Variants of a minibinder against a bacterial (R)-specific enoyl-CoA hydratase

The target is a bacterial (R)-specific enoyl-CoA hydratase.

Target sequence: MNAAFQPTDPSVDHVDQIAFEDLVIGQTAEIRHEVSEEGVRTFAHLTGDTNPIHLSEAYAANTRFGGRIAHGLYTASLISAVLGTKLPGPGAVYLSQTMKFRAPVRLGDVVVTQVEITALDPGRQRATFFCTCSVGDKVVLDGEAQVMVPSRSEIEAELA

Starting binder sequence: SDADDEAFQLFYRILQLMPDDPELRDKMILGKQKRRKALEAGDDELAAEIARKMRELVEKVKGSDDREKLRKALEYVLAESLRAAAALRAAR

Computed backbone of the complex, before any changes:
């Protein structure tokens, strides 16, 4: 059982926001995520994507994949987790994402998702990220994200 | 500068356009990530070994123009990562 979170506790209510001016090209962040059967079933239920390739081992065994695979977008959603919680983190607005699915992700795989800032456009307050999802020594997904990041003055105005 | 931004983006864009050798592409992308982690951990010997392997991989790229562009882009991104790691250590 998880410890109860107290949302009004001052020691944990403070949210650090990264301002656009604090971003540096080459800056990275990542998360590690194990693909579970429960996670895939939850994603299928939530989204309505109940394709048996993701849910039925009997069905999937007879496909070219030889077994169940995670939804491509389940894997891609991990990019959103890094962008939204780590870099740039809270306050950022996810504008666009390109992606190419390079290889299947299977139940039990540990996916490492990394984002790296490759360009900054101060005029539009946009950061460009190269994004990867990898399993072991294989890049299973890569793409490019565009994110709008609030300026320091915008963050300060929100807190006022 | 604008030239530095272009070199950084060019590294990944060249690698994404190499459909004939996905293993080489993955090794370059993941190698850069592993080197970054080695630098952050202070394992300079491992970081240097990874950089040497990445340079060897560049020489396997077909087409002399693409190889030269990737060689240049690689040296820029390797130097940038090393400068960032050195700056972090000096601040401690």
């Amino acid at each position: 059982m998880n410890a109860a979170f107290q949302p009004t506790d001052p020691s944990v209510d403070h949210v650090d926001q990264i301002a656009f001016e604090d971003l540096v090209i080459g800056q990275t962040a990542e998360i590690r995520h194990e693909v579970s059967e429960e996670g895939v079933r939850t994603f299928a239920h939530l989204t309505g994507d109940t394709n048996p390739i993701h849910l039925s081992e009997a069905y999937a065994a007879n496909t070219r994949f030889g077994g169940r695979i995670a939804h491509g977008l389940y894997t891609a959603s991990l990019i959103s987790a890094v962008l939204g919680t780590k870099l740039p983190g809270p306050g950022a607005v996810y504008l666009s994402q390109t992606m190419k699915f390079r290889a299947p992700v299977r139940l039990g795989d540990v996916v490492v998702t990394q984002v790296e800032i490759t360009a900054l456009d101060p005029g539009r307050q946009r950061a460009t990220f190269f994004c990867t999802c990898s399993v072991g020594d294989k890049v299973v997904l890569d793409g490019e994200a565009q994110v709008m990041v609030p300026s320091r003055s915008e963050i300060e105005a929100e807190l006022a | 500068s604008d030239a530095d931004d272009e070199a950084f983006q060019l590294f990944y864009r060249i690698l994404q356009l190499m459909p004939d050798d996905p293993e080489l592409r993955d090794k370059m992308i993941l190698g850069k990530q592993k080197r970054r982690k080695a630098l952050e951990a202070g394992d300079d010997e491992l970081a240097a070994e990874i950089a040497r392997k990445m340079r060897e991989l560049v020489e396997k790229v077909k087409g002399s123009d693409d190889r030269e562009k990737l060689r240049k882009a690689l040296e820029y991104v390797l130097a940038e990562s090393l400068r960032a790691a050195a700056a972090l250590r000096a601040a401690r």

All structures and outcomes below are computed predictions rather than measurements, and real binding may differ.

The first candidate changes binder tyrosine 12 to leucine in helix 1. The tyrosine hydrogen-bonds to target Glu116 and packs against it, Thr118 and Phe130. The replacement is predicted to impair binding. Leucine makes no lasting contact, and the binder shifts, with its Asp5 and Phe8 leaving target Ile25. The shorter side chain probably lacks both the reach and the hydroxyl this site favors.

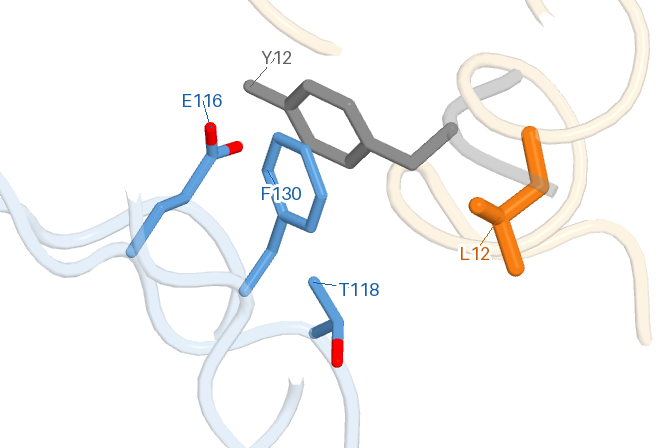
Tyrosine 12 to leucine, with the old side chain in gray, the new one in orange and target Glu116, Thr118 and Phe130 in blue. Only one of the repeated predictions is pictured each time, with dashes for its possible hydrogen bonds; a bond that most other predictions lack is treated as absent in the text.

In helix 4, a position with no steady target contact changes from alanine 84 to arginine. The modelled interface improves, and this candidate becomes the incumbent, the design on which further replacements are made. Arginine hydrogen-bonds to the backbone of target Ile25, apparently spanning a gap that alanine cannot.

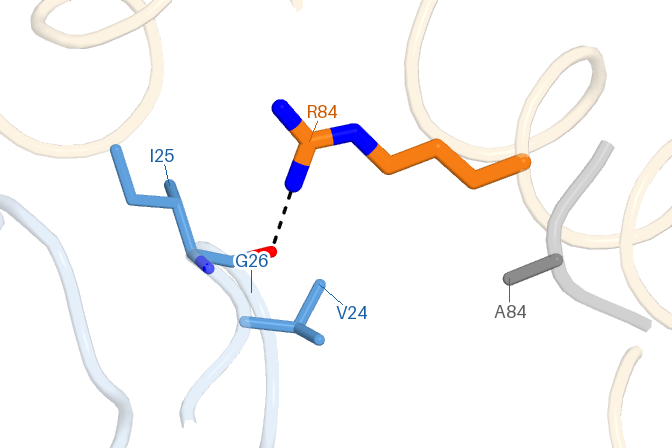
Alanine 84 to arginine, with target Val24, Ile25 and Gly26.

Leucine 30 to arginine alters a helix 2 residue resting on target Asp137, Lys138 and Val139. The candidate is a poorer predicted binder. Arginine touches target Ser134 and Val139 and forms a salt bridge with Asp137, but an ion pair may not compensate for leucine's compact hydrophobic packing.

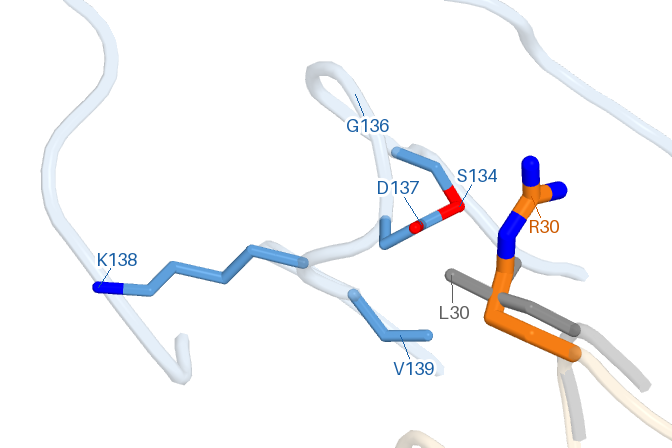
Leucine 30 to arginine, with target Ser134, Asp137, Lys138 and Val139.

Lysine 32 to glutamate, also in helix 2, replaces a residue salt-bridged to target Glu116. It is predicted to be strongly deleterious. The binder can no longer be placed reliably on the target, plausibly because attraction to that carboxylate becomes repulsion.

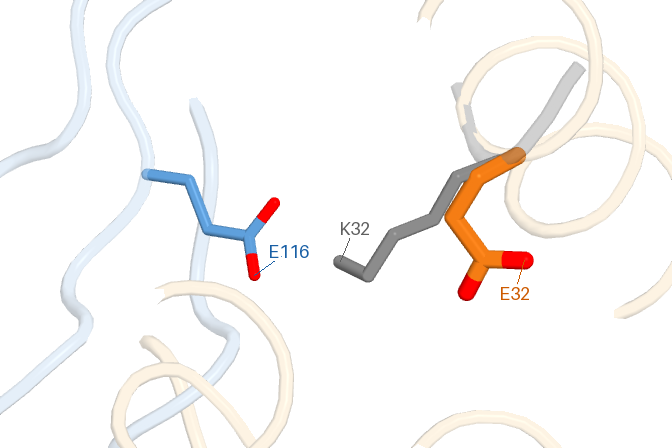
Lysine 32 to glutamate, overlaid on the earlier pose, with target Glu116.

The next candidate changes arginine 36 to glutamine in helix 2. The arginine hydrogen-bonds to the target's Gly26 backbone, lies against Thr28 and pairs with Glu116. The replacement is predicted to be neutral and is not retained. Glutamine keeps only the backbone bond, suggesting that the other interactions add little.

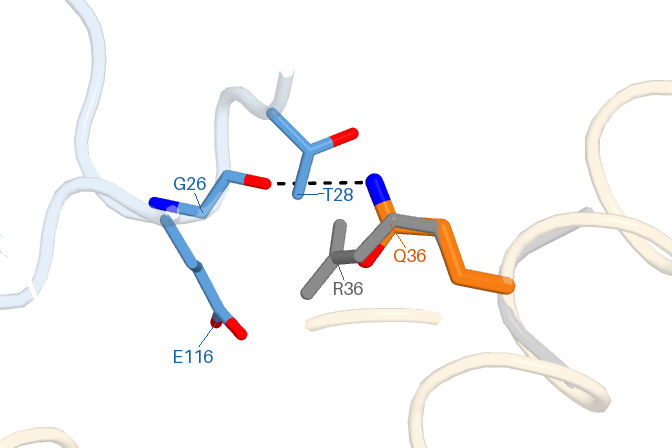
Arginine 36 to glutamine, with target Gly26, Thr28 and Glu116.

Lysine 32 to arginine again alters the binder residue paired with target Glu116. The modelled interface deteriorates. The salt bridge persists, and binder Arg25 gains one with target Asp142, so the contacts do not explain the result. The bulkier guanidinium group may fit less well.

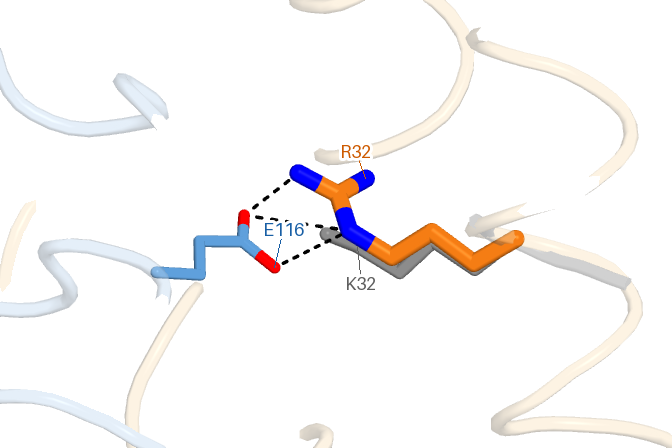
Lysine 32 to arginine, with target Glu116.

Aspartate 5 to glutamine changes a helix 1 residue lying against target Ile25. This is predicted to improve binding and is carried forward. Glutamine still touches target Ile25, reaches Ala119 and hydrogen-bonds to the Leu120 backbone. Its greater length and its amide, which can donate a hydrogen bond, probably suit this strand.

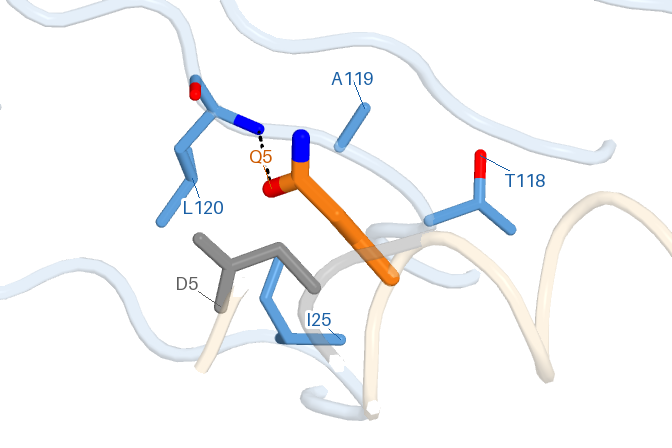
Aspartate 5 to glutamine, with target Ile25, Ala119 and Leu120.

Tyrosine 12 to isoleucine replaces the binder ring that meets target Glu116, Thr118 and Phe130. The candidate is a much poorer predicted binder. Isoleucine finds no stable partner, and binder Gln5 loses target Ala119 and Leu120. As with leucine, hydrophobicity alone seems insufficient here.

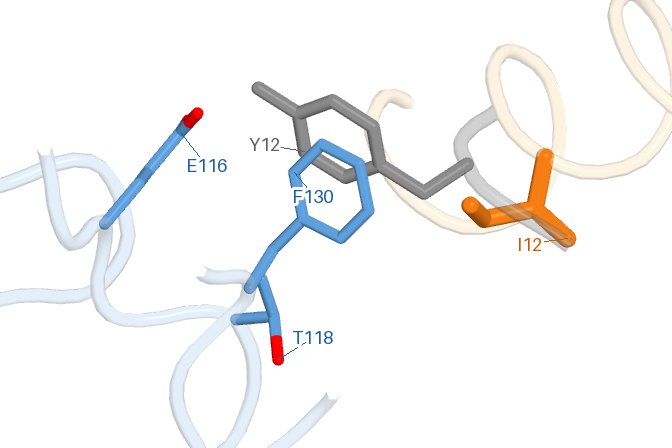
Tyrosine 12 to isoleucine, with target Glu116, Thr118 and Phe130.

Tyrosine 12 to arginine exchanges the same ring, hydrogen-bonded to target Glu116, for a long cationic side chain. It is predicted to impair binding severely. Arginine pairs with target Glu144 instead, while binder Gln5 and Phe8 lose target Ile25. Length and charge apparently cannot substitute for the tyrosine's packing and hydrogen bond.

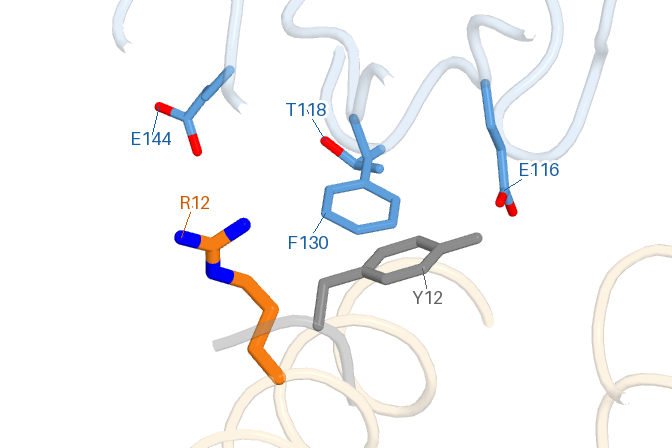
Tyrosine 12 to arginine, with target Glu116, Thr118, Phe130 and Glu144.

Phenylalanine 8 to glycine changes a helix 1 residue that covers target Ile25, Gly26, Glu116 and Thr118. Predicted binding is essentially unchanged, and the incumbent stays. Glycine makes no persistent contact, so the contacts leave this tolerance unexplained. A ring can evidently touch a broad surface without being required.

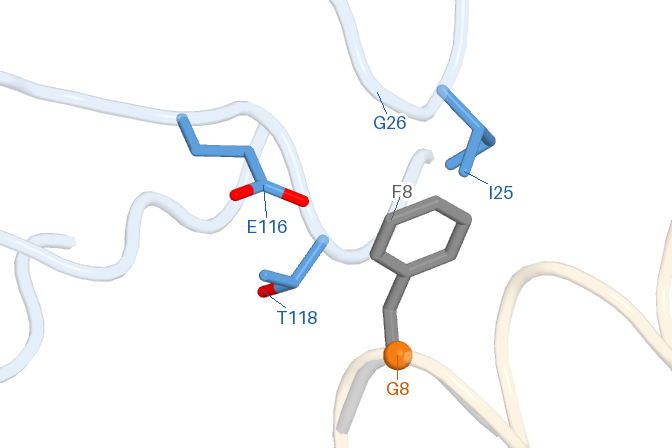
Phenylalanine 8 to glycine, with target Ile25, Gly26, Glu116 and Thr118.

Aspartate 4 to alanine alters a helix 1 residue that only grazes target Ile25. The replacement is predicted to be beneficial and enters the incumbent. Alanine packs against that isoleucine, which probably suits a methyl group better than a carboxylate. Binder Arg36 also trades its bond to target Gly26 for a salt bridge with Glu30.

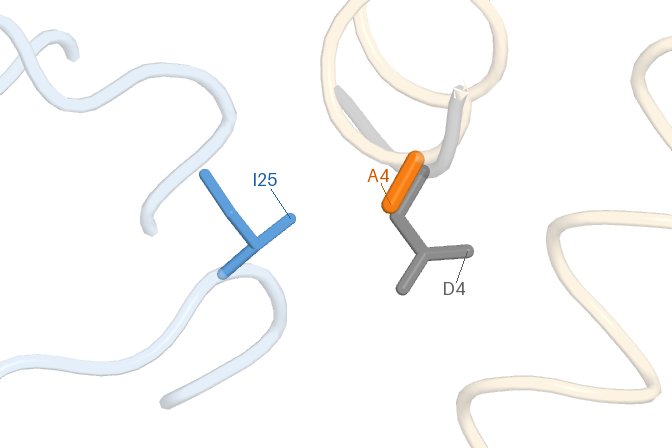
Aspartate 4 to alanine, with target Ile25.

Glutamate 80 to tyrosine changes a helix 4 residue without a regular target partner. The modelled interface deteriorates sharply. Tyrosine finds no partner either, and contacts rearrange elsewhere: binder Gln5 loses target Ala119 and Leu120, and binder Phe8 exchanges target Ile25 for Phe130. The cost therefore seems indirect.

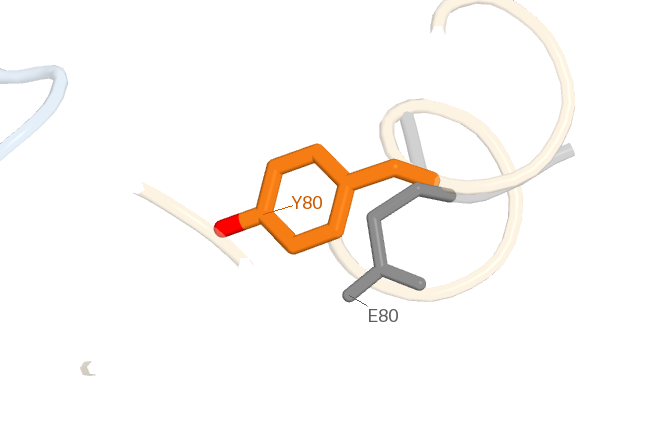
Glutamate 80 to tyrosine, with the old binder overlaid on the new pose.

A combined candidate changes alanine 4 back to aspartate, glutamate 80 to tyrosine and serine 81 to aspartate. The alanine rests on target Ile25, while neither helix 4 residue makes steady contact. It is a better predicted binder and becomes the incumbent. Binder Tyr80 now packs against target Ile25 and hydrogen-bonds to its backbone, while binder Asp4 scarcely reaches it. Binder Asp81 sits near the like-charged target Glu116. The tyrosine's contacts appear to depend on its context, but no single replacement can be credited.

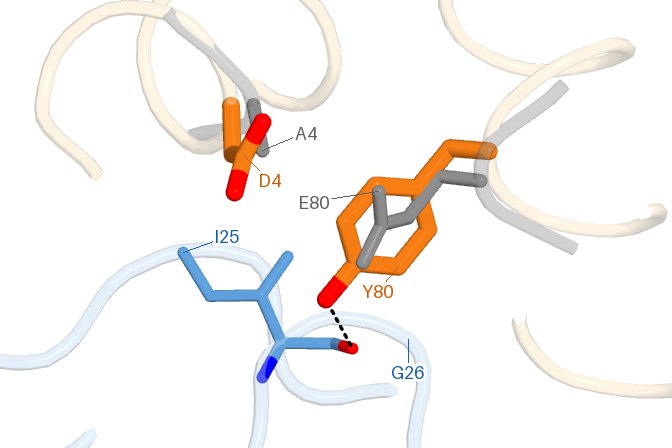
Glutamate 80 to tyrosine and alanine 4 to aspartate, with target Ile25 and Gly26.

Glutamine 33 to arginine alters a helix 2 residue that touches target Gln114 and hydrogen-bonds to Thr132. It is predicted to be deleterious. Arginine stays against target Gln114 but bonds to Ser134 instead, suggesting that the shorter, neutral amide better matches this site.

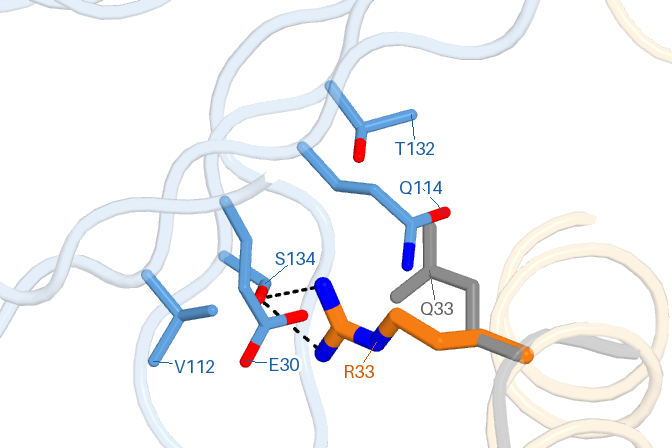
Glutamine 33 to arginine, with target Gln114, Thr132 and Ser134.

Leucine 30 to serine replaces the binder side chain seated on target Asp137 and Val139. This is predicted to impair binding. Serine merely brushes the aspartate. Together with the arginine variant, this points to a preference for nonpolar bulk.

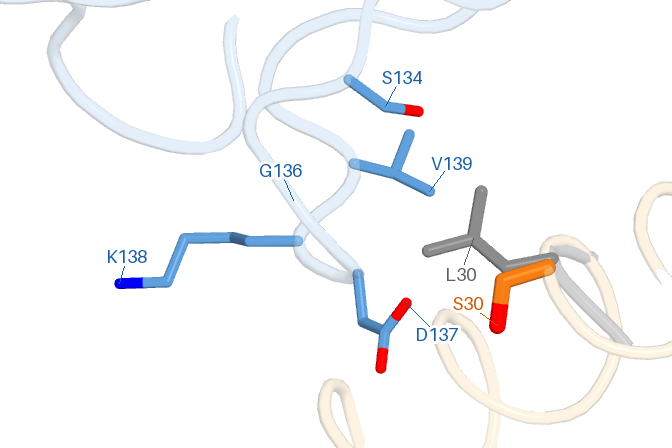
Leucine 30 to serine, with target Asp137 and Val139.

Another candidate combines lysine 32 to histidine, lysine 34 to arginine and arginine 84 to histidine. The helix 2 lysines pair with target Glu116 and Asp137, respectively, and the arginine lies against target Gln27. It is a far poorer predicted binder. Binder His32 offers target Glu116 only a hydrogen bond, and binder His84 loses contact. Binder Arg34 keeps its salt bridge and adds a bond to the target's Gly136 backbone. The shorter, largely uncharged histidines are plausible causes, although neither is tested alone.

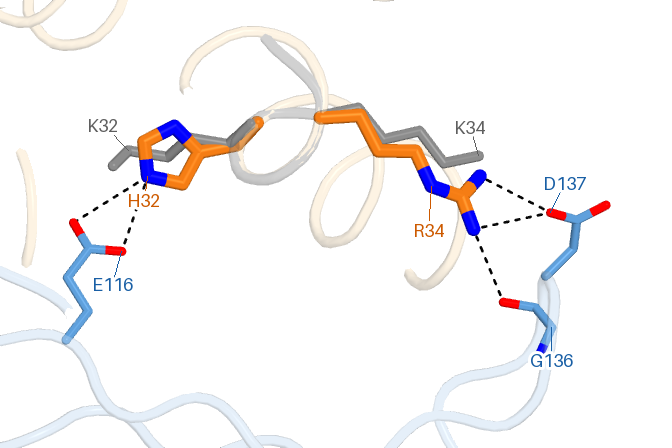
Lysine 34 to arginine and lysine 32 to histidine, with target Glu116, Gly136 and Asp137.

Arginine 25 to alanine, aspartate 26 to proline and arginine 36 to lysine come together in helix 2. Binder Arg25 abuts the like-charged target Arg102, binder Asp26 touches target Lys138 and Val139 and bonds to the latter's backbone, and binder Arg36 meets target Thr28. The set is predicted to be neutral and is not adopted. The alanine hardly touches target Arg102, the proline keeps only the Val139 packing, and the lysine bonds to the Gly26 backbone and pairs with Glu116. Gains and losses may cancel.

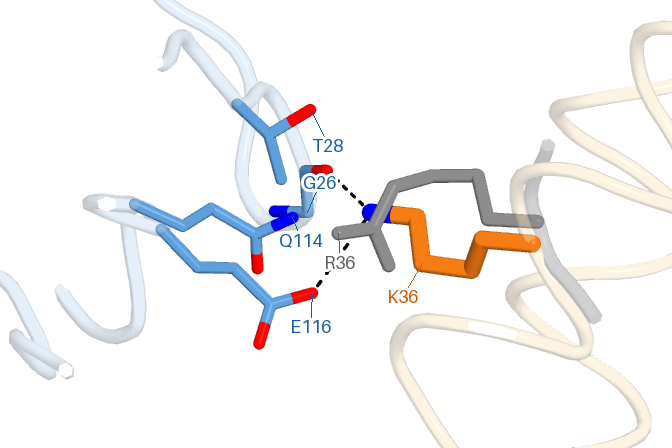
Arginine 36 to lysine, with target Gly26, Thr28 and Glu116.

A further candidate joins arginine 25 to tryptophan, aspartate 26 to glutamate and tyrosine 80 to threonine. On the target, the arginine contacts Arg102, the aspartate Lys138 and Val139, and the tyrosine Ile25. The modelled interface deteriorates. Tryptophan spreads over target Arg102, Val139 and Asp142, and glutamate preserves the aspartate's contacts, but threonine makes none steadily, and binder Ile29 loses target Val139. Losing the tyrosine may outweigh the new packing, though the effects cannot be separated.

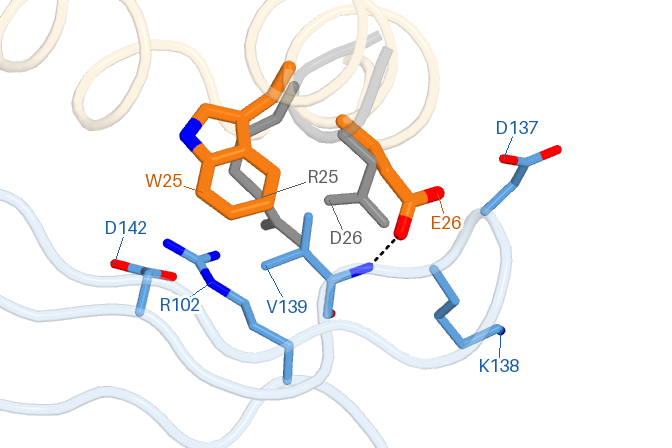
Aspartate 26 to glutamate and arginine 25 to tryptophan, with target Arg102, Lys138, Val139 and Asp142.

The best design overall carries aspartate 5 to glutamine, glutamate 80 to tyrosine, serine 81 to aspartate and alanine 84 to arginine. It is a far better predicted binder than the start, with a confidently modelled interface.

Final binder sequence: SDADQEAFQLFYRILQLMPDDPELRDKMILGKQKRRKALEAGDDELAAEIARKMRELVEKVKGSDDREKLRKALEYVLAYDLRRAAALRAAR

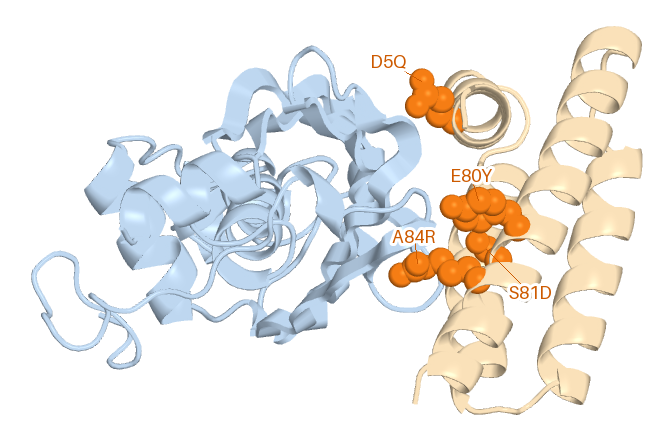
The final complex, with the target in pale blue, the binder in pale orange and side chains that differ from the start as orange spheres.

The predictions favor a binder that engages target Glu116 with tyrosine at position 12, whose ring also covers target Thr118 and Phe130, and with lysine at 32. Along helix 2 they prefer nonpolar leucine at 30, against target Val139, and neutral glutamine at 33, bonded to target Thr132. Around target Ile25 they favor side chains long enough to reach the surface: glutamine at 5, arginine at 84, and tyrosine at 80 when accompanied by aspartates at 4 and 81. Binder positions 8 and 36 appear more tolerant. The predictions disfavor aliphatic residues or arginine at 12, arginine and especially glutamate at 32, serine or arginine at 30, arginine at 33, and tyrosine introduced alone at 80.